Engineer: The target is a bacterial ParB/Sulfiredoxin domain-containing protein, with this sequence: MEQKYQIGTISGKIIWDVEKIQKDISQYVIKEYNTFQLLEENPFYGNEQYAMSTDISIPLIVVELKKGKEKLIDGNHRLFKANKSGHKTIAAHYLSEEEHKKYIVEYDEKLYEKIVEEF

The starting binder is this nanobody: QVQLVESGGGSVQAGGSLRLSCAASGSTSNIQMLGWFRQAPGKEREGVAALYIVSGRTYYANSVKGRFTVSLDNAKNTVYLQMNSLKPEDTALYYCAALVYSDNGGRIFRLEWYWGQGTQVTVSA

Backbone model:
């Protein structure tokens, strides 16, 4: 099953092909994040029961939308579990603005910039 | 899963004001964005104003900046559009819209649009 992640604004959506990122994942540095702060910035909207069955040892994926603005695009369930289980930090692969754009489905520069400004 | 009910539309003379309301009910915890679109006869629907729930950031179309204000009453799950200095070109059917995350069992987060039925705003010269 192909995995994708979406964000959206009044102007449209950005859709990442997360399965494609995972195939390349070893290319991208790992950073440590404060679990509580990351969850505050990326609220959980998923199924909590399912989240508690996930493997928090697998790093998350965070992308730089623009300078100073990051977004969690994979591991929302793992982040929820880690926070609920009292883990203070969690690891994530980090993709810079240049790096993550090649994984956007039907990338459009003008739409991307508009959505990121509105988001 | 989410129901949106608009109110506050009507007729007003140019220069006047109206305040639209949109009450959200149902599964509202997953709402990412609440906002307003409008559609005049023969034109494409356009985004007017929006509020992003987590960040609190707002969006306004250039044609309404400085005249319209979007706000949220969290306790009532109600978004408002205050429309001041109305012009005849603001005449349209105004729709409340929500962008909502669907939980589909864990692997894919989908965003879905939910729409109200619309409320008419008419601005006479």
């Amino acid at each position: 099953m192909e995995q994708k992640y979406q964000i959206g604004t009044i102007s449209g959506k950005i859709i990442w092909d997360v399965e494609k990122i995972q195939k390349d994942i070893s290319q991208y540095v790992i950073k440590e994040y404060n679990t509580f702060q990351l969850l505050e910035e990326n609220p959980f909207y998923g199924n909590e029961q399912y989240a508690m069955s996930t493997d928090i040892s697998i790093p998350l994926i965070v992308v730089e939308l623009k300078k100073g603005k990051e977004k969690l695009i994979d591991g929302n369930h793992r982040l929820f579990k880690a926070n609920k289980s009292g883990h203070k930090t969690i690891a994530a692969h980090y993709l810079s603005e240049e790096e993550h754009k090649k994984y956007i489905v039907e990338y459009d520069e003008k739409l991307y910039e508009k959505i990121v400004e509105e988001f | 899963q989410v129901q949106l009910v608009e109110s506050g539309g009507g007729s007003v003379q140019a220069g006047g004001s109206l305040r639209l309301s949109c009450a959200a009910s149902g599964s509202t915890s997953n709402i990412q964005m609440l906002g307003w679109f409008r559609q005049a006869p023969g034109k494409e629907r356009e985004g007017v104003a929006a509020l992003y729930i987590v960040s609190g950031r707002t969006y306004y179309a250039n044609s309404v900046k400085g005249r319209f204000t979007v706000s949220l009453d969290n306790a009532k799950n109600t978004v408002y559009l205050q429309m001041n200095s109305l012009k005849p070109e603001d005449t349209a059917l105004y729709y409340c819209a929500a962008l909502v995350y669907s939980d589909n069992g864990g692997r894919i987060f989908r965003l879905e649009w939910y729409w109200g039925q619309g409320t008419q705003v008419t601005v006479s010269a």

How does it sit?

Analyst: Every structure and binding effect here is a model's prediction, not an experimental finding. Numbering runs sequentially along each chain, with no antibody scheme. The binder's CDR3 lies along the target's Y5 to G8 strand and reaches Y45, N76 and H77. Binder residues M33, F37, A50, Y52 and Y59 surround target I10, while CDR2 also meets the target's tail, E117 to F119.

Engineer: Does the binder swap R57->N leave binding intact?

Analyst: Yes, and it is predicted to improve it. In CDR2, R57 forms a salt bridge with target E117 and hydrogen bonds to the backbone of E117 and F119. Asparagine keeps only the F119 bond, and binder L99 gains contact with target T9. A short, neutral polar group seems sufficient here, even without the salt bridge. This mutant becomes the best design so far.

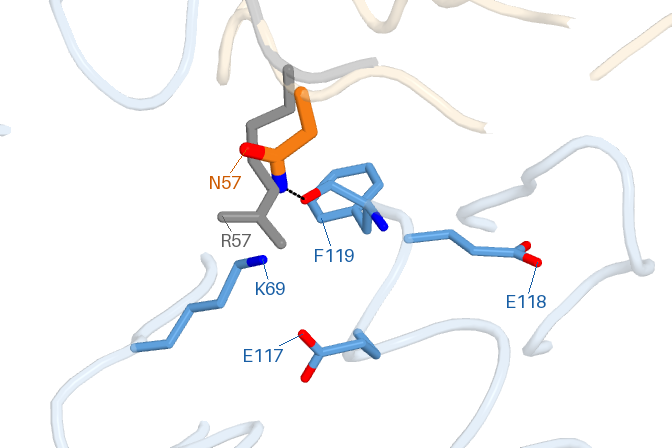
R57->N near target E117 and F119, with the old side chain gray, the new one orange and target residues blue. These views use one predicted model apiece and draw its polar contacts as dashes; some don't hold up in repeat predictions, and the text doesn't count them.

Engineer: Before I put G105->S on the order sheet, does it hurt binding?

Analyst: No, it is predicted to be essentially neutral. This CDR3 glycine only grazes target Y50, and serine just brushes Y50 and H77. The added hydroxyl finds no hydrogen-bond partner on the target, and G105 stays.

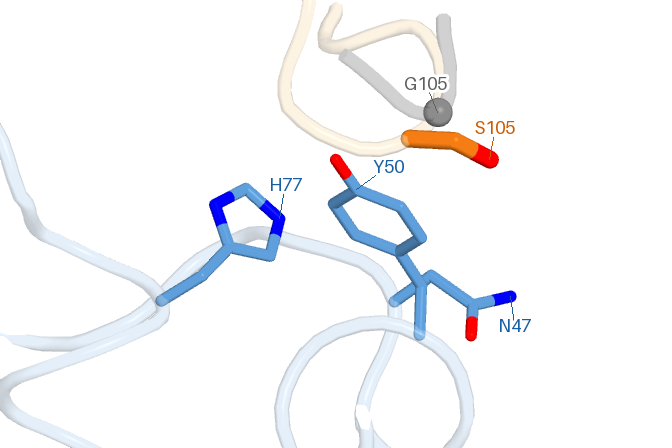
G105->S with target N47, Y50 and H77.

Engineer: Can I order V54->Y without worrying about losing binding?

Analyst: No, predicted binding drops. Valine and tyrosine both rest against target P43 from CDR2, so the larger ring finds no new partner. Binder F109 even gains a backbone hydrogen bond with target K4, which leaves the loss unexplained by contacts. V54 stays.

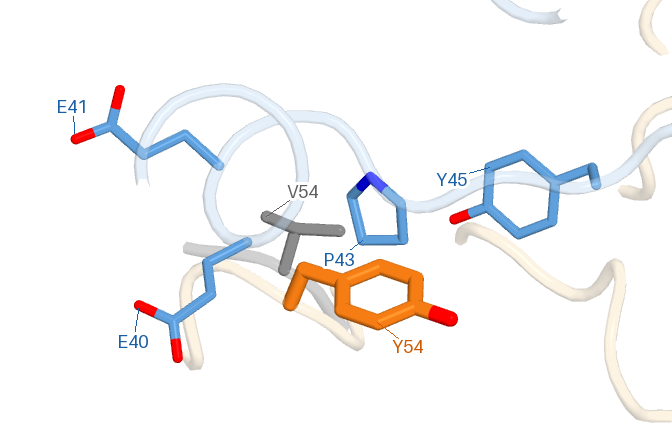
V54->Y with target E40, E41, P43 and Y45.

Engineer: Does binding survive Y52->H?

Analyst: No, the model has it severely impaired. CDR2's Y52 lies against target T9 and E118 and hydrogen bonds to the I10 backbone. Histidine gives all that up for contact with target F119. Binder W113 picks up target I10, but L99 loses target T9 and Y101 loses its bond to target Q6. The shorter ring probably cannot reproduce tyrosine's reach, so Y52 stays.

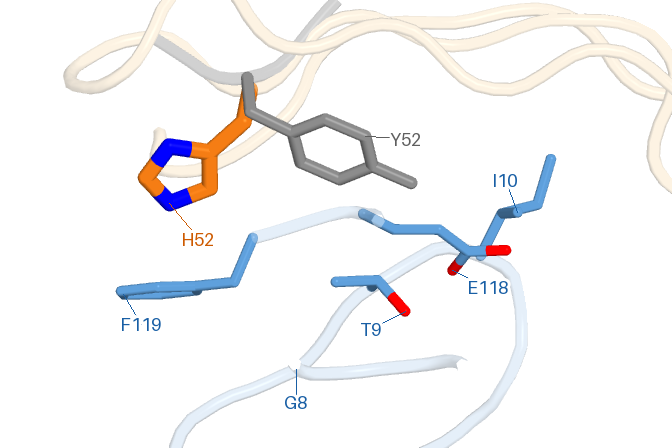
Y52->H with target T9, I10, E118 and F119.

Engineer: Would combining N30->D, I31->W, Q32->N and Y101->R hurt binding?

Analyst: Yes, predicted binding suffers badly. In the best design so far, N30 and CDR3's Y101 lean on target Y45, I31 skims it, and Q32 hydrogen bonds to the target's G8 backbone. The mutant cannot be placed reliably. New charges and bulk around Y45 may be responsible, but no swap can be singled out, and none is kept.

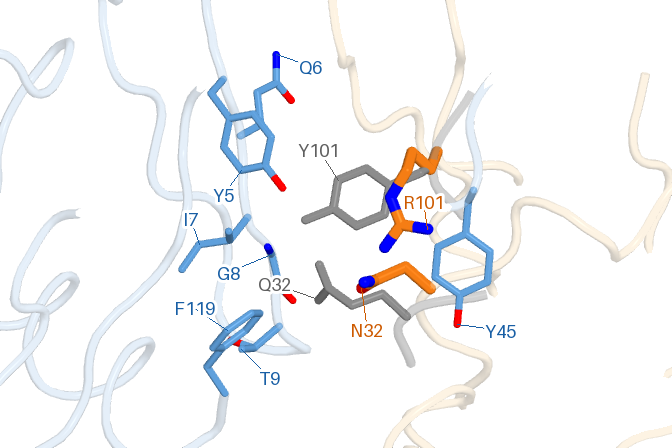
Y101->R and Q32->N with target Q6, G8 and Y45.

Engineer: Can I safely order L111->Y?

Analyst: No, expect a large loss of binding. CDR3's L111 sits against target Q6 and I7, with backbone hydrogen bonds to Q6 and K13. Tyrosine touches I7 and G8 instead and loses those bonds, while binder L99 and Y101 also lose contacts. The bigger ring plausibly shifts the loop along the strand. Leucine stays.

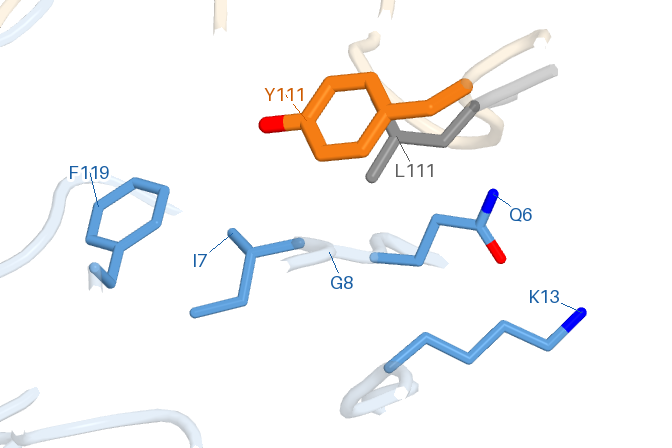
L111->Y with target Q6, I7, G8 and K13.

Engineer: Do L99->T, R107->I, F109->N and L111->E together leave binding intact?

Analyst: No, they are predicted to weaken it drastically. In CDR3, L99 covers target G8 and T9, R107 meets Q3, F109 nestles among Y5, Y45, N76 and H77, and L111 covers Q6 and I7. The model finds no convincing arrangement for the mutant. Making several hydrophobic contacts polar is a likely cause, though their shares are unknown. The set is dropped.

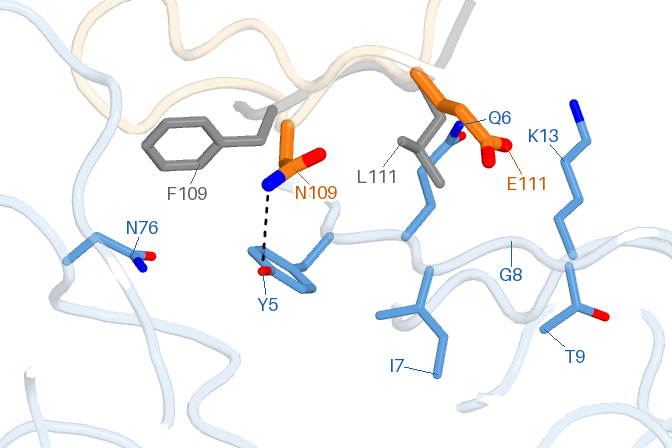
F109->N and L111->E with target Y5, Q6, I7 and N76.

Engineer: Before R107->K goes on the sheet, does it cost any binding?

Analyst: No, computed binding is about the same. Arginine rests on target Q3 but lies near the similarly charged target R78. Lysine avoids that pairing, yet only skims target Q3, K4 and Y50. Less repulsion may offset less contact, and R107 stays.

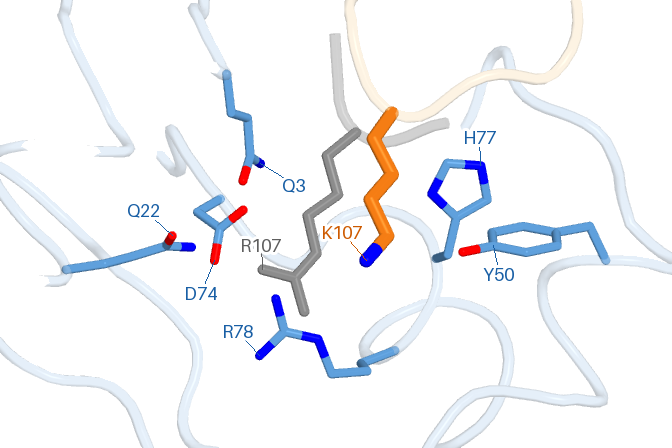
R107->K with target Q3, Y50 and R78.

Engineer: Can I order Y59->S without losing binding?

Analyst: Yes, predicted binding improves. This CDR2 tyrosine touches target I10 and E118, and serine retains only E118. Binder M33 gains target T9 as L99 loses it, L111 loses its bond to target K13, and R107 no longer sits close to target R78. Removing the ring may let the binder settle differently, though the contacts give no clear reason. This is now the best design so far.

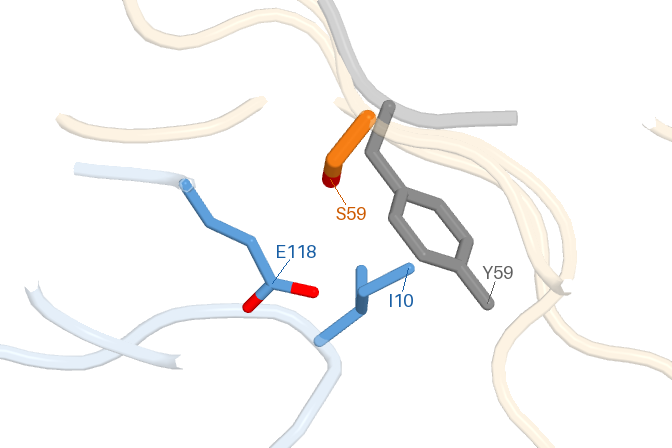
Y59->S with target I10 and E118.

Engineer: Does binding hold with N57->V, L99->D, Y101->E and L111->N?

Analyst: No, it falls steeply in the prediction. Binder N57 bonds to the target's F119 backbone, while L99, Y101 and L111 line the target's Y5 to G8 strand. No trustworthy complex emerges for the mutant. Valine's side chain cannot hydrogen bond, and burying acids against the strand could be costly, but these effects cannot be separated. None carries forward.

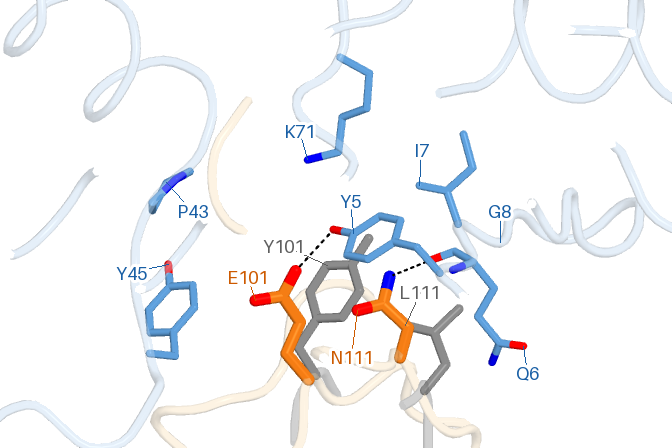
Y101->E and L111->N with target Y5, Q6, I7 and Y45.

Engineer: If I add A50->W to the order, does it hurt binding?

Analyst: Yes, modelled binding suffers greatly. CDR2's A50 directly contacts target I10, and with tryptophan there the binder has no dependable placement. The indole probably fills space that I10 needs, so alanine stays.

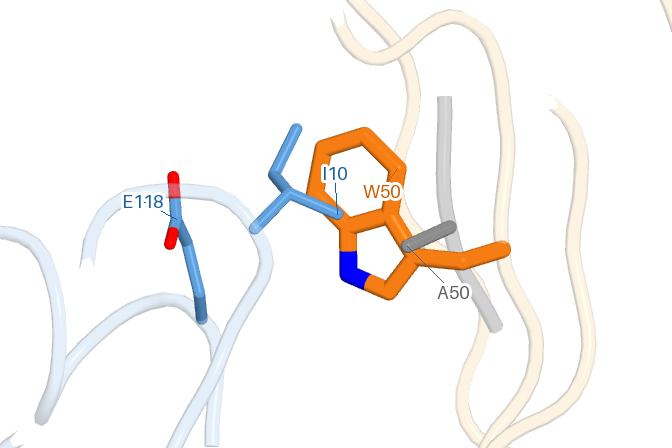
A50->W with target I10 and E118.

Engineer: Can I order I108->M without worry?

Analyst: Yes, predicted binding holds steady. Isoleucine at this CDR3 position lies against target Q3. Methionine only brushes target E2 and Q3, while binder Q32 gains a hydrogen bond to target Y45. The target's N-terminal loop seems to tolerate either, and the best design so far is unchanged.

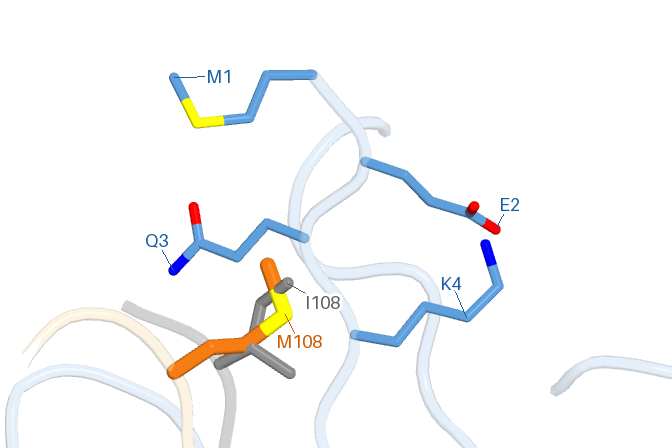
I108->M with target M1, E2, Q3 and K4.

Engineer: Do Y101->M, D103->E, N104->D and I108->M together leave binding intact?

Analyst: Yes, and the prediction improves. All are in CDR3. M101 gives up tyrosine's hydrogen bonds to target Y5 and Q6 but stays against Y45. E103 keeps aspartate's contact with target G46 and bond to H77, and also reaches N47, bonding to its backbone. Position 104 has no lasting target contact either way, and M108 spreads from target Q3 to M1 and E2. Glutamate's extra length may help, but no single swap earns the credit, and I108->M alone is neutral. The whole set enters the best design so far.

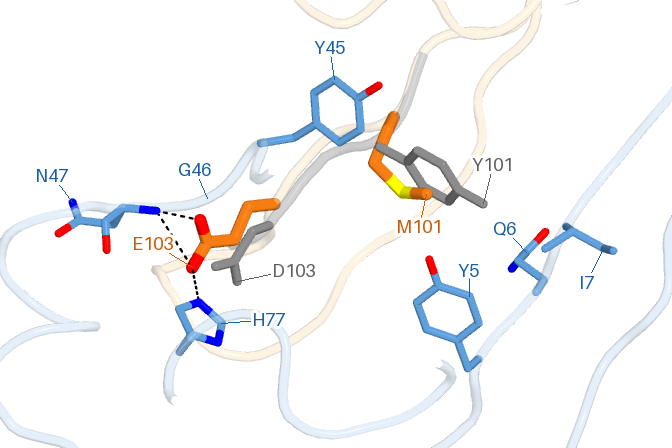
D103->E and Y101->M with target Y5, Y45, N47 and H77.

Engineer: Before I order Y52->F, V54->A, S59->Y and M108->I together, do they hurt binding?

Analyst: Yes, the predicted loss is large. Binder Y52 holds target T9, I10 and E118, V54 meets P43, S59 meets E118, and M108 covers the target's N-terminus. The mutant's position is too uncertain to give new contacts. Losing the Y52 hydroxyl may matter, as may undoing the helpful Y59->S, but neither is isolated here. The set is dropped.

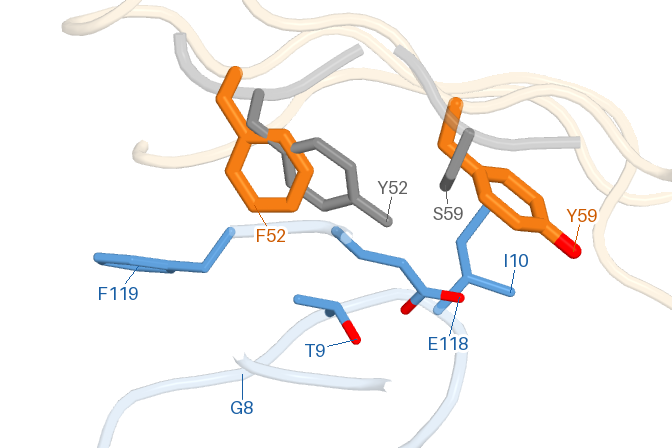
Y52->F and S59->Y with target T9, I10 and E118.

Engineer: Can I order V54->P and keep binding?

Analyst: No, binding is expected to drop sharply. Proline still touches target P43, as valine does, and binder L111 regains a backbone bond to target Q6. However, binder F109 loses target G46 and H77. Proline's constrained backbone may reshape CDR2 and tilt the binder. With tyrosine also faring worse, valine seems the better fit, and it stays.

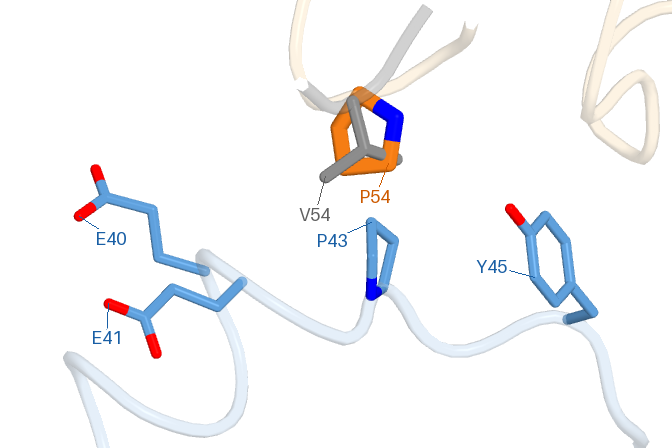
V54->P with target E40, E41, P43 and Y45.

Engineer: Does N57->R leave binding intact?

Analyst: No, it impairs predicted binding. Arginine keeps asparagine's bond to the target's F119 backbone, but does not recover the starting salt bridge with E117 and lies near positively charged target K69. Binder L111 regains its bond to target K13, yet the mutant still loses out, possibly through repulsion. Both directions of this swap favor asparagine, which stays.

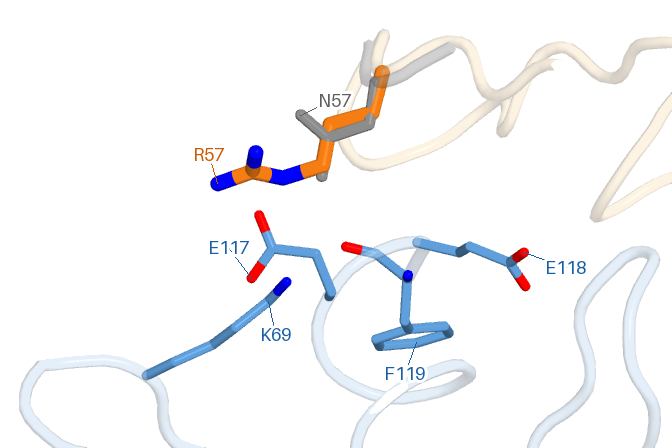
N57->R with target K69, E117 and F119.

Engineer: Which design comes out best overall?

Analyst: The one carrying R57->N, Y59->S, Y101->M, D103->E, N104->D and I108->M. It is predicted to bind far better than the start, with a confidently modelled interface. Its sequence is: QVQLVESGGGSVQAGGSLRLSCAASGSTSNIQMLGWFRQAPGKEREGVAALYIVSGNTSYANSVKGRFTVSLDNAKNTVYLQMNSLKPEDTALYYCAALVMSEDGGRMFRLEWYWGQGTQVTVSA

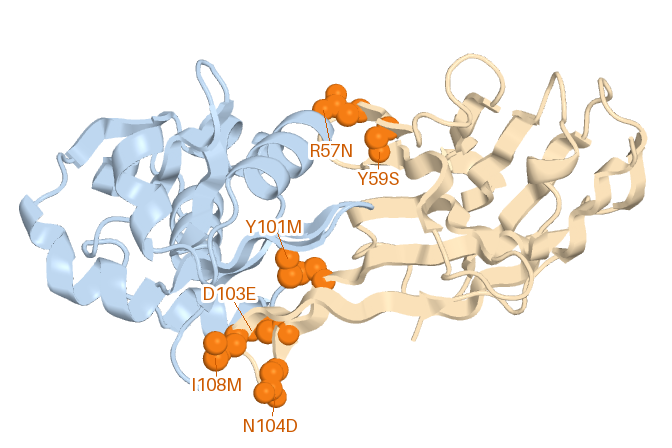
The whole final complex, with the target pale blue, the binder pale orange and side chains that differ from the start as orange spheres.

Engineer: What does this target want from a binder?

Analyst: The predictions favor a close-fitting cradle for target I10, made of binder M33, F37, a small A50, and Y52 with its hydrogen bond to the I10 backbone. Nearby, they favor a compact valine at 54 against target P43, a neutral hydrogen bonder at 57 for target F119, and a small serine at 59 beside target E118.

In CDR3, they favor leucine at 111 against target Q6 and I7. Hydrophobic L99, M101 and F109 cover target G8, Y45 and the N76 and H77 patch, and E103 bonds to target N47 and H77, though these positions are only changed in groups. Binder positions 105, 107 and 108 tolerate the conservative swaps tried.

The predictions argue against large rings at 50, 54 or 111, histidine at 52, proline at 54, arginine at 57, and making several of CDR3's hydrophobic contacts polar at once.